# Recognition of a Plasmid Stabilization Protein by a Nanobody

Target, a plasmid stabilization protein from Pseudomonadota: MTRIELAPAFVEDFDRILDHLARHEVENPGQRLGEIIAAVEILEQNPLIGRPVANSKRELVIGRRSHGYVALYRYVHEIDTVFVLAIRSRREAGYSERDSAG

Starting binder, a nanobody (VHH): EVQLVESGGGLVQPGGSLRLSCAASGSLSGVLLEAWYRQAPGKGRELVAGIFSGRIKLYADSVKGRFTISRDNAKNTLYLQMNSLRPEDTAVYYCAFVFEYDPDPGQSMYWGQGTLVTVSS

Computed backbone of the complex, before any changes:
């Protein structure tokens, strides 16, 4: 299976997400965390599943509606490794607002 | 009911090492994240290290290369090996477990009471 490396910026992003979930202002916090973890695990099996973006990076959309996230990653074929670089809520990434305006 | 009890904190000189333990009891079925957090005086709680689904490890940039998270499945114990300790590592360290499906209604995230680590000359 492809190796997964979580970059420091992703860890900072993930910590912010966990802090938000821990405040209990979000419905089903365990299931939301589960969606993120499952998406990272999917990259072990399908490293090219995310859509290509600039600089040899890819984006993976996680979850649905306003509860979702976008993970930014890079797959390095030579060492069969996915580097997960960042994760943001879909609102922070501007995904849902741009899609709605369209 | 899930209970987490930390141990292994103490006073250590810069450059020293400590190993923290988090003993978990109760039903651990469905655990997604096993993590260590720390909170320095006057600061917010921050994620230090974690294990996704018992497999994928993560580390904060400030500790990567110095700290190692691990789990003993037979003892249901999460460890944090802390090497090359610095004064800025001084904090109360908490273990936390997050579950996909709440072991108790309305509660998917569980915390220990914390163990103090002081790094000082």
């Amino acid at each position: 299976m492809t190796r997964i490396e979580l970059a420091p910026a992703f860890v900072e992003d993930f910590d912010r997400i966990l802090d938000h979930l821990a405040r209990h202002e979000v419905e089903n916090p365990g299931q939301r965390l589960g969606e993120i973890i499952a998406a990272v695990e999917i990259l072990e099996q399908n490293p090219l599943i995310g859509r290509p973006v600039a600089n040899s990076k890819r984006e993976l959309v996680i979850g649905r509606r306003s509860h979702g996230y976008v993970a930014l990653y890079r797959y390095v074929h030579e060492i069969d490794t996915v580097f997960v670089l960042a994760i943001r809520s879909r609102r922070e990434a501007g995904y849902s607002e741009r899609d709605s305006a369209g | 009911e899930v209970q987490l009890v930390e141990s292994g904190g103490g006073l250590v000189q810069p450059g020293g090492s400590l190993r923290l333990s988090c003993a978990a009891s109760g039903s651990l079925s469905g655990v997604l994240l096993e993590a260590w957090y720390r909170q320095a005086p006057g600061k917010g709680r921050e994620l230090v290290a974690g294990i996704f689904s018992g497999r994928i490890k993560l580390y904060a940039d400030s500790v990567k290369g110095r700290f190692t998270i691990s789990r003993d499945n037979a003892k249901n114990t999460l460890y944090l090996q802390m090497n090359s300790l610095r004064p800025e590592d001084t904090a109360v360290y908490y273990c936390a477990f997050v579950f996909e499906y709440d072991p108790d209604p309305g509660q998917s995230m569980y915390w220990g009471q914390g163990t103090l680590v002081t790094v000082s000359s």

The site on the target was largely helical. It ran from Pro8 through Val11, Phe14 and Asp15 to Ala22, and from Pro29 through Leu33, Gly34 and Ile37 to Glu41 and Glu44, with a strand contributing Ile4 to Leu6. Residues are numbered sequentially along each chain, without an antibody numbering scheme.

In the starting complex, the binder's CDR1 leucines, Leu32 and Leu33, lay against the target's helices. In CDR2, Phe52, Ile56 and Leu58 gathered around target Leu6, while Ser53 and Arg55 made polar contacts with the glutamates. Framework residues Leu47 and Asp61 and CDR3 residue Val98 completed the interface.

All structures and binding effects here are a prediction model's estimates, and none was measured. Every edit was made in the binder, and each mutant was compared with its parent, the best design up to that point.

## Phe99Gln

Phe99Gln, in CDR3, was predicted to disfavor binding. The phenylalanine had only grazed target Gly30, yet the glutamine mutant could not be placed reliably on the target. So slight a contact hardly explained the loss, and the ring may instead have supported the shape of the loop.

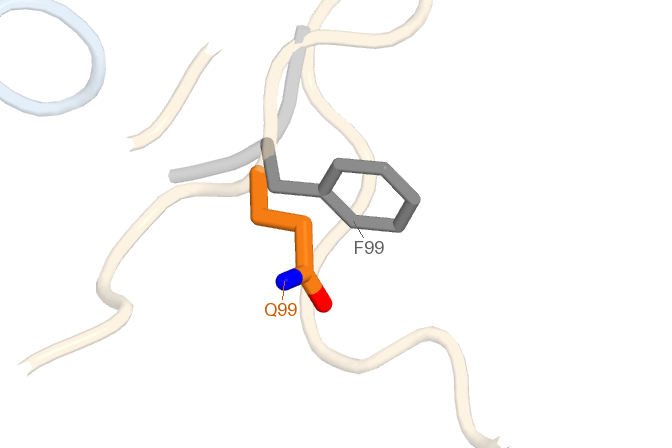
Phe99Gln, with the old side chain in gray and the new one in orange; target residues, blue in these close-ups, are too distant to appear here. These views use one predicted model apiece and draw its polar contacts as dashes; a bond that most other predictions lack is treated as absent in the text.

## Tyr59Leu

In predicted binding, the Tyr59Leu mutant fell far short of the parent. Tyr59 of CDR2 had made only a glancing contact with target Val11, but with leucine there no dependable complex emerged. The contacts offered little explanation, although the tyrosine might have steadied the segment carrying its neighbor Leu58.

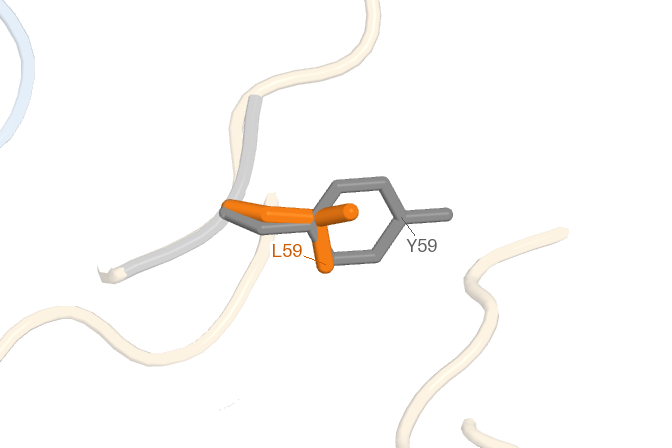
Tyr59Leu, with the mutant superimposed on the parent's pose and no target residue near enough to draw.

## Leu32Trp + Leu58Ile + Gly106Thr

This mutant seemed, in the model, to bind much less strongly than the parent, and its position on the target was uncertain. Binder Leu32 had rested against target Leu33, Gly34 and Ile37, and binder Leu58 against Leu6, Val11 and Phe14. Gly106 of CDR3 had no lasting contact. Added bulk, altered branching or a stiffer loop could each have been responsible.

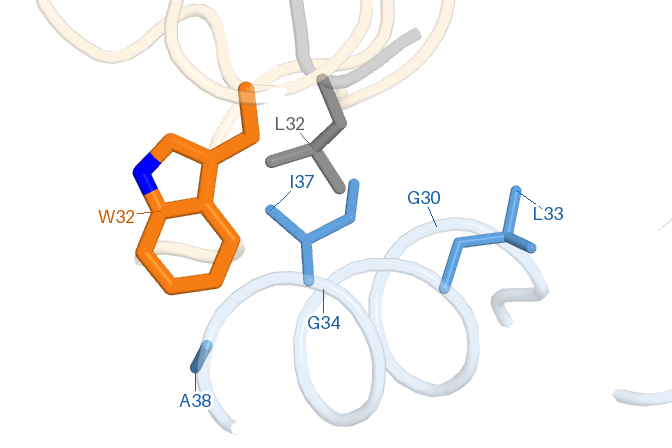
Leu32Trp beside target Gly30, Leu33, Gly34, Ile37 and Ala38.

## Leu32Phe

The Leu32Phe mutant was expected to show far weaker binding than the parent. The leucine's fit against target Leu33, Gly34 and Ile37 gave way to an unresolved arrangement. A glycine leaves a shallow hollow on a helix surface, and this one apparently suited leucine better than a larger, rigid ring, even though both are nonpolar.

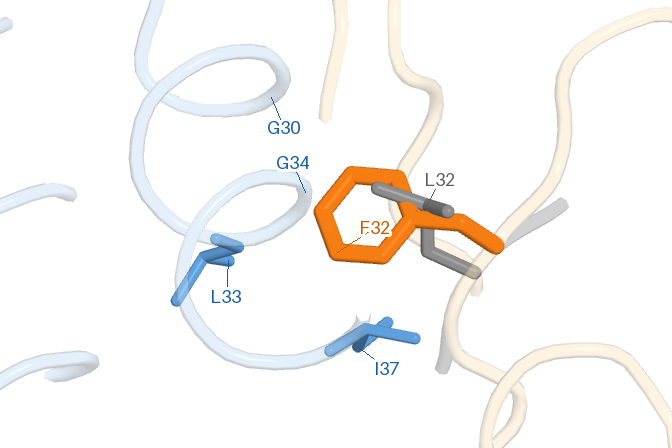
Leu32Phe beside target Gly30, Leu33, Gly34 and Ile37.

## Lys57Thr + Val98Ile + Ser108Tyr

Together, these edits were predicted to favor binding, and the mutant became the parent. In CDR3, Val98 had contacted target Leu33, whereas the longer Ile98 reached Leu18. Ser108 had skimmed target Pro29 and Gly30, whereas Tyr108 settled against Pro29, a common pairing of aromatic and proline rings. Thr57 of CDR2, like the lysine before it, only brushed target Leu6.

Elsewhere, binder Glu100 gained a backbone-to-backbone hydrogen bond with target Gln31. Binder Leu47 picked up Val11 but lost its backbone hydrogen bond to Asp15, and binder Leu58 lost Phe14. Fuller nonpolar coverage by CDR3 was a plausible source of the gain, but no single edit could be credited.

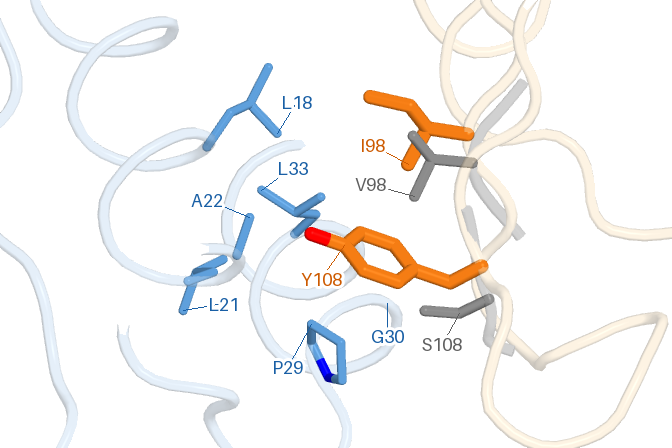
Ser108Tyr and Val98Ile among target Leu18, Leu21, Ala22, Pro29, Gly30 and Leu33.

## Leu33Glu

The computed binding of the Leu33Glu mutant lagged far behind the parent's, and the edit was dropped. Binder Leu33 had lain against target Phe14. The mutant docked in a different pose, with Glu33 next to target Phe83, outside the original site. Burying a carboxylate against Phe14 would strip away its water without offering a polar partner, which probably made the original pose unfavorable.

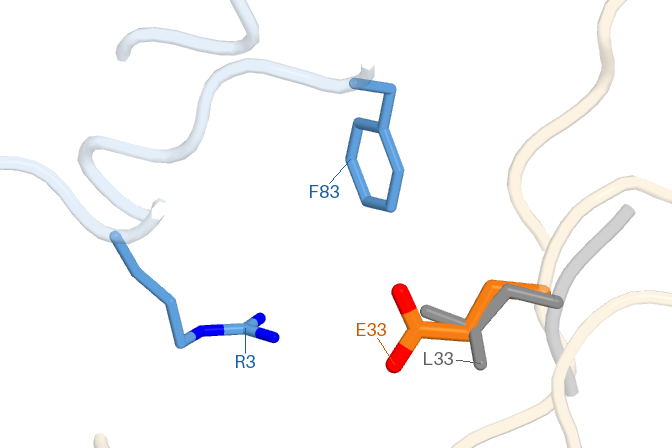
Leu33Glu with target Arg3 and Phe83, the parent binder superimposed on the mutant's pose.

## Ile56Pro

Modelling suggested that the Ile56Pro mutant bound much more weakly than the parent. Ile56 had spanned target Ile4 and Leu6 on the strand and Glu41 on the helix, and the proline mutant found no settled binding mode. Proline has less reach, restricts the backbone and lacks an amide hydrogen, so it may have both removed packing and distorted CDR2.

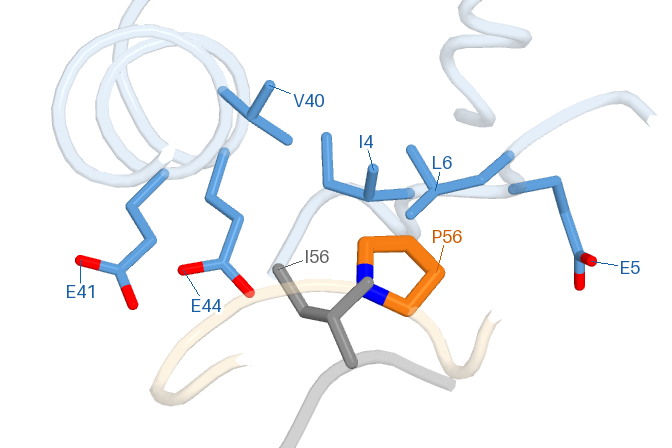
Ile56Pro, superimposed on the parent's pose, near target Ile4, Glu5, Leu6, Val40, Glu41 and Glu44.

## Phe99Tyr

The Phe99Tyr mutant was expected to bind on a par with the parent, which was therefore retained. Tyrosine kept the marginal contact with target Gly30, and neighboring binder Glu100 gained a contact with Gly34. Set beside Phe99Gln, this suggested that the aromatic ring mattered and that an added hydroxyl made little difference.

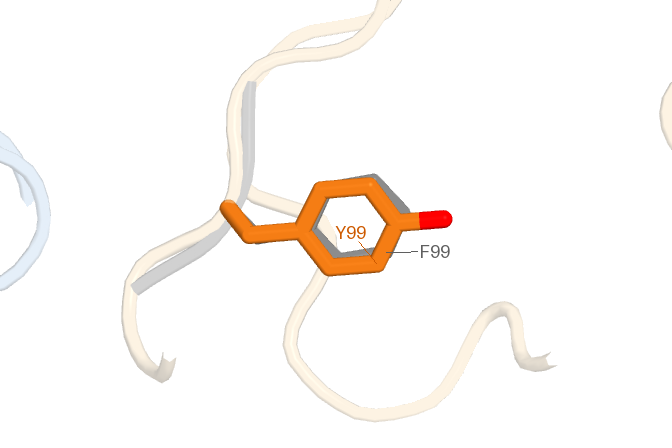
Phe99Tyr, with no target residue close enough to be shown.

## Tyr108Glu

Tyr108Glu was computed to disfavor binding strongly. The tyrosine had covered target Pro29, and with glutamate the model reached no trustworthy pose. Because the starting design had docked with serine here, loss of the ring was probably only part of the cause. A negative charge beside this largely nonpolar patch likely added its own penalty.

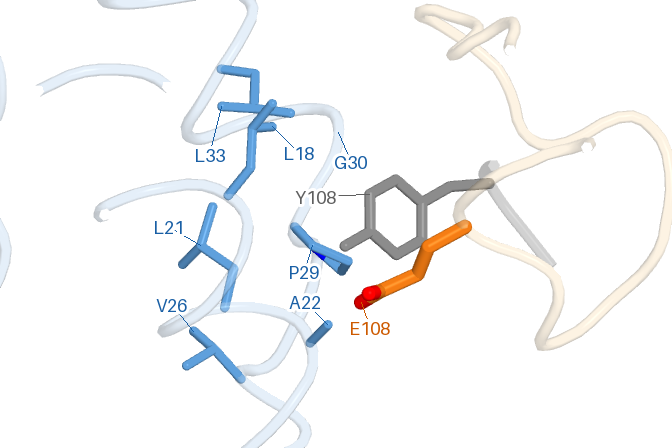
Tyr108Glu, superimposed on the parent's pose, near target Leu18, Leu21, Ala22, Val26, Pro29, Gly30 and Leu33.

## Leu32Asp + Ile56Met

This mutant greatly underperformed the parent in predicted binding and could not be docked with certainty. Aspartate put a charge where binder Leu32 had met target Leu33, Gly34 and Ile37. Methionine put a flexible, unbranched chain where binder Ile56 had met Ile4, Leu6 and Glu41. The charge was chemically the harsher change, but the two effects were not separated.

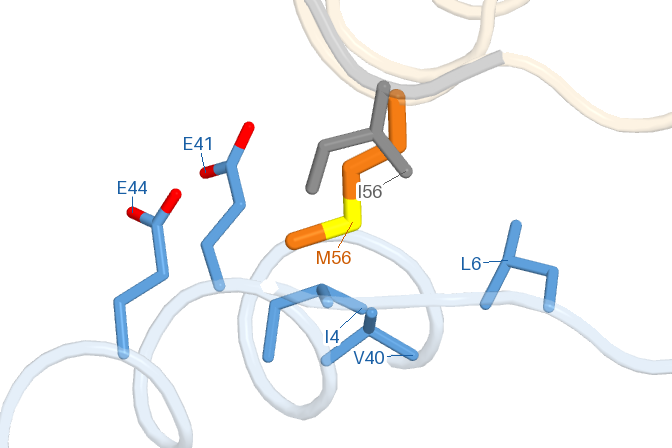
Ile56Met, superimposed on the parent's pose, near target Ile4, Leu6, Val40, Glu41 and Glu44.

## Phe52Leu + Leu58Ser

It appeared from the prediction that this mutant bound far less strongly than the parent. Binder Phe52 had nestled among target Leu6, Phe10, Phe14 and Ile37, with binder Leu58 alongside on Leu6 and Val11. Shrinking both, and making one polar, may have left too much of this hydrophobic patch uncovered, and no well-defined complex remained. The pair alone could not show which edit mattered more.

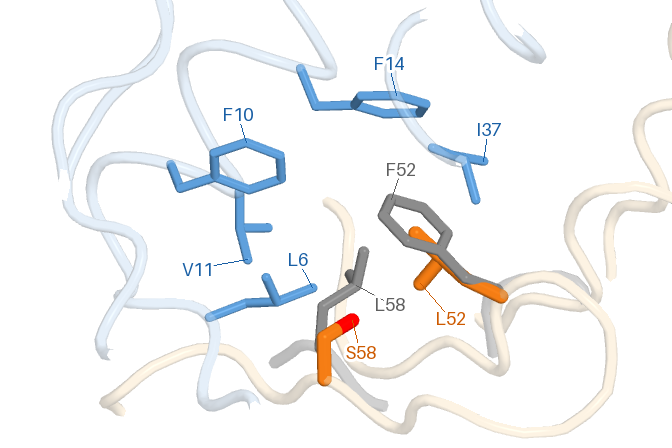
Phe52Leu and Leu58Ser beside target Leu6, Phe10, Val11, Phe14 and Ile37.

## Leu32Phe + Ser53Asn + Thr57Ser

Much weaker binding than the parent's was expected of this mutant, whose placement was unreliable. In the parent, Ser53 had lightly met target Ile37 and Glu41, and Thr57 had just reached Leu6. Leu32Phe again disturbed the contact around target Gly34. That edit had been very damaging alone and could have accounted for the result, leaving the other two unjudged.

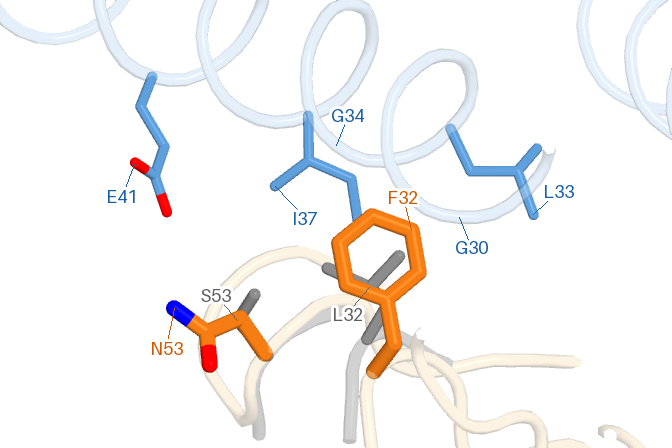
Leu32Phe and Ser53Asn near target Gly30, Leu33, Gly34, Ile37 and Glu41.

## Leu33Lys + Ile98Glu + Phe99Asp

These edits were predicted to disfavor binding heavily, leaving no credible pose. They replaced binder Leu33 on target Phe14, Ile98 on target Leu18 and Phe99 near target Gly30 with charged residues. Individual effects were unknown, but the outcome agreed with Leu33Glu in suggesting that this nonpolar face accommodated charge poorly.

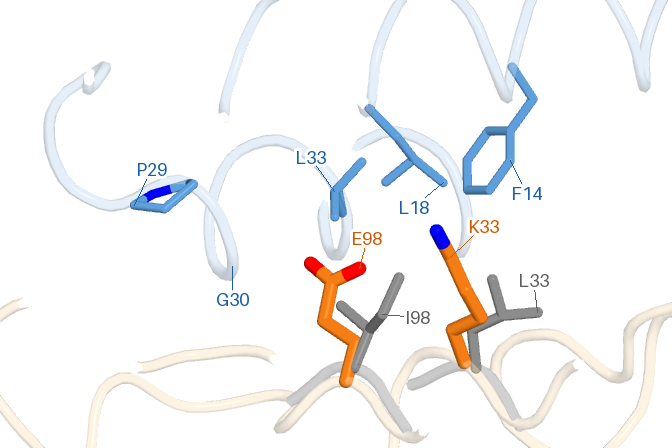
Ile98Glu and Leu33Lys, superimposed on the parent's pose, near target Phe14, Leu18, Pro29, Gly30 and Leu33.

## Leu58Ile

The Leu58Ile mutant's modelled binding was far inferior to the parent's. Leu58 had fitted against target Leu6 and Val11, but its isomer yielded no convincing complex. Isoleucine branches closer to the backbone, so shape apparently mattered beyond hydrophobicity. This edit might also have contributed to the loss with Leu32Trp + Leu58Ile + Gly106Thr.

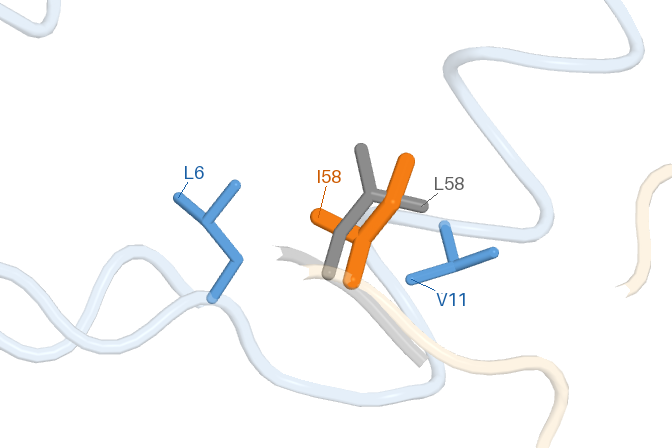
Leu58Ile beside target Leu6 and Val11.

## Gly54Ser

In the model, the Gly54Ser mutant seemed to bind more strongly than the parent, and it was carried forward. Gly54 of CDR2 had no persistent contact, while serine came lightly against target Glu41. Binder Leu58 regained target Phe14 and Ile98 added target Leu33, although Arg55 lost its salt bridge to Glu41. Serine may have narrowed the loop's conformations and helped to seat the nonpolar residues, since its own contact looked too slight to explain the gain.

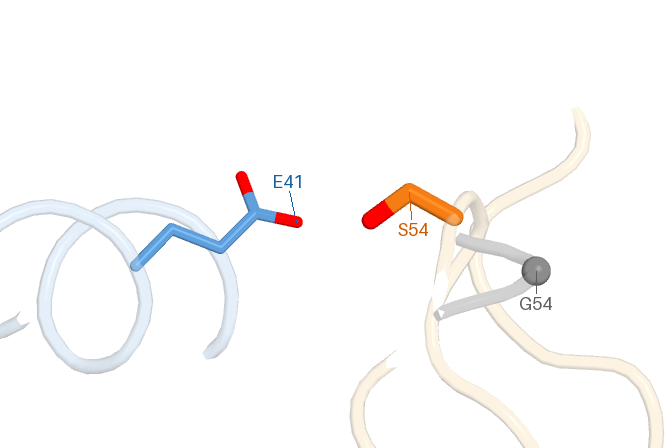
Gly54Ser beside target Glu41.

## Phe52Leu + Met109Gln

This mutant was expected to show stronger binding than the parent, and both edits were kept. In this parent, Phe52 had contacted target Leu6, Ile37 and Val40. Leu52 retained the first two and exchanged Val40 for Phe14. In CDR3, Gln109 approached target Leu18 and Ala22, where methionine had made no regular contact, and Tyr108 extended onto Gly30.

The credit could not be divided. Leucine was evidently acceptable at position 52 in this setting, which pointed to Leu58Ser as the likelier problem in the earlier pair, though the parents differed.

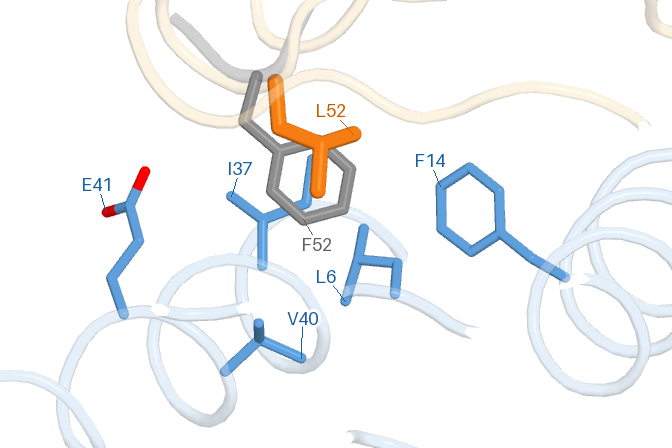
Phe52Leu among target Leu6, Phe14, Ile37, Val40 and Glu41.

## The resulting design

The best design overall carried Phe52Leu + Gly54Ser + Lys57Thr + Val98Ile + Ser108Tyr + Met109Gln. Its predicted binding was far better than that of the starting binder, and its interface was modelled with confidence.

Final binder: EVQLVESGGGLVQPGGSLRLSCAASGSLSGVLLEAWYRQAPGKGRELVAGILSSRITLYADSVKGRFTISRDNAKNTLYLQMNSLRPEDTAVYYCAFIFEYDPDPGQYQYWGQGTLVTVSS

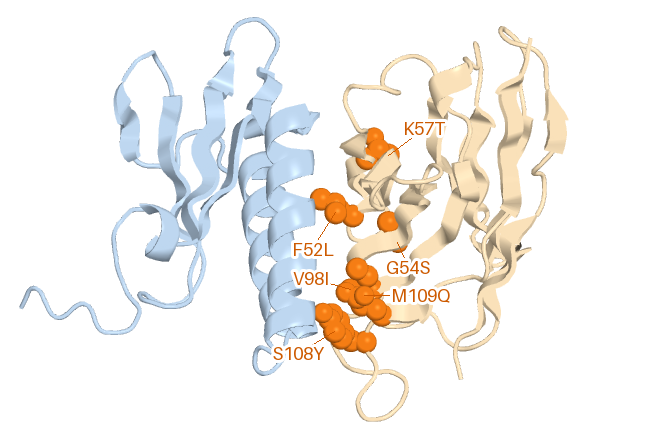
The whole final complex, with the target in pale blue, the binder in pale orange and the side chains that differ from the start as orange spheres.

## What the target asked of a binder

The predictions favored a closely fitted aliphatic core. Binder Leu32 lay over target Leu33, Gly34 and Ile37, and binder Leu58 over Leu6, Val11 and Phe14, and each resisted even a conservative replacement. Ile56 covered the target's strand, and leucine served at binder positions 33 and 52.

In CDR3, the favored combination had Ile98 against target Leu18 and Leu33, Tyr108 against Pro29 and Gly30, and Gln109 alongside. An aromatic ring was preferred at binder position 99, as was Tyr59 in CDR2, despite their slight contacts.

Polar groups were best placed at the rim. In the final model, binder Ser53 hydrogen-bonded to target Glu41, with Ser54 next to it in the loop, and Arg55 again paired with both Glu41 and Glu44. Binder Tyr37 bonded to target Asp15, Lys64 paired with target Glu5, and the Glu100 backbone bonded to that of target Gln31. Most of these bonds were never tested individually.

The predictions argued against charges facing the nonpolar surface, notably at binder positions 33 and 108. They also disfavored bulky rings at position 32, proline at position 56, and isoleucine or probably serine at position 58.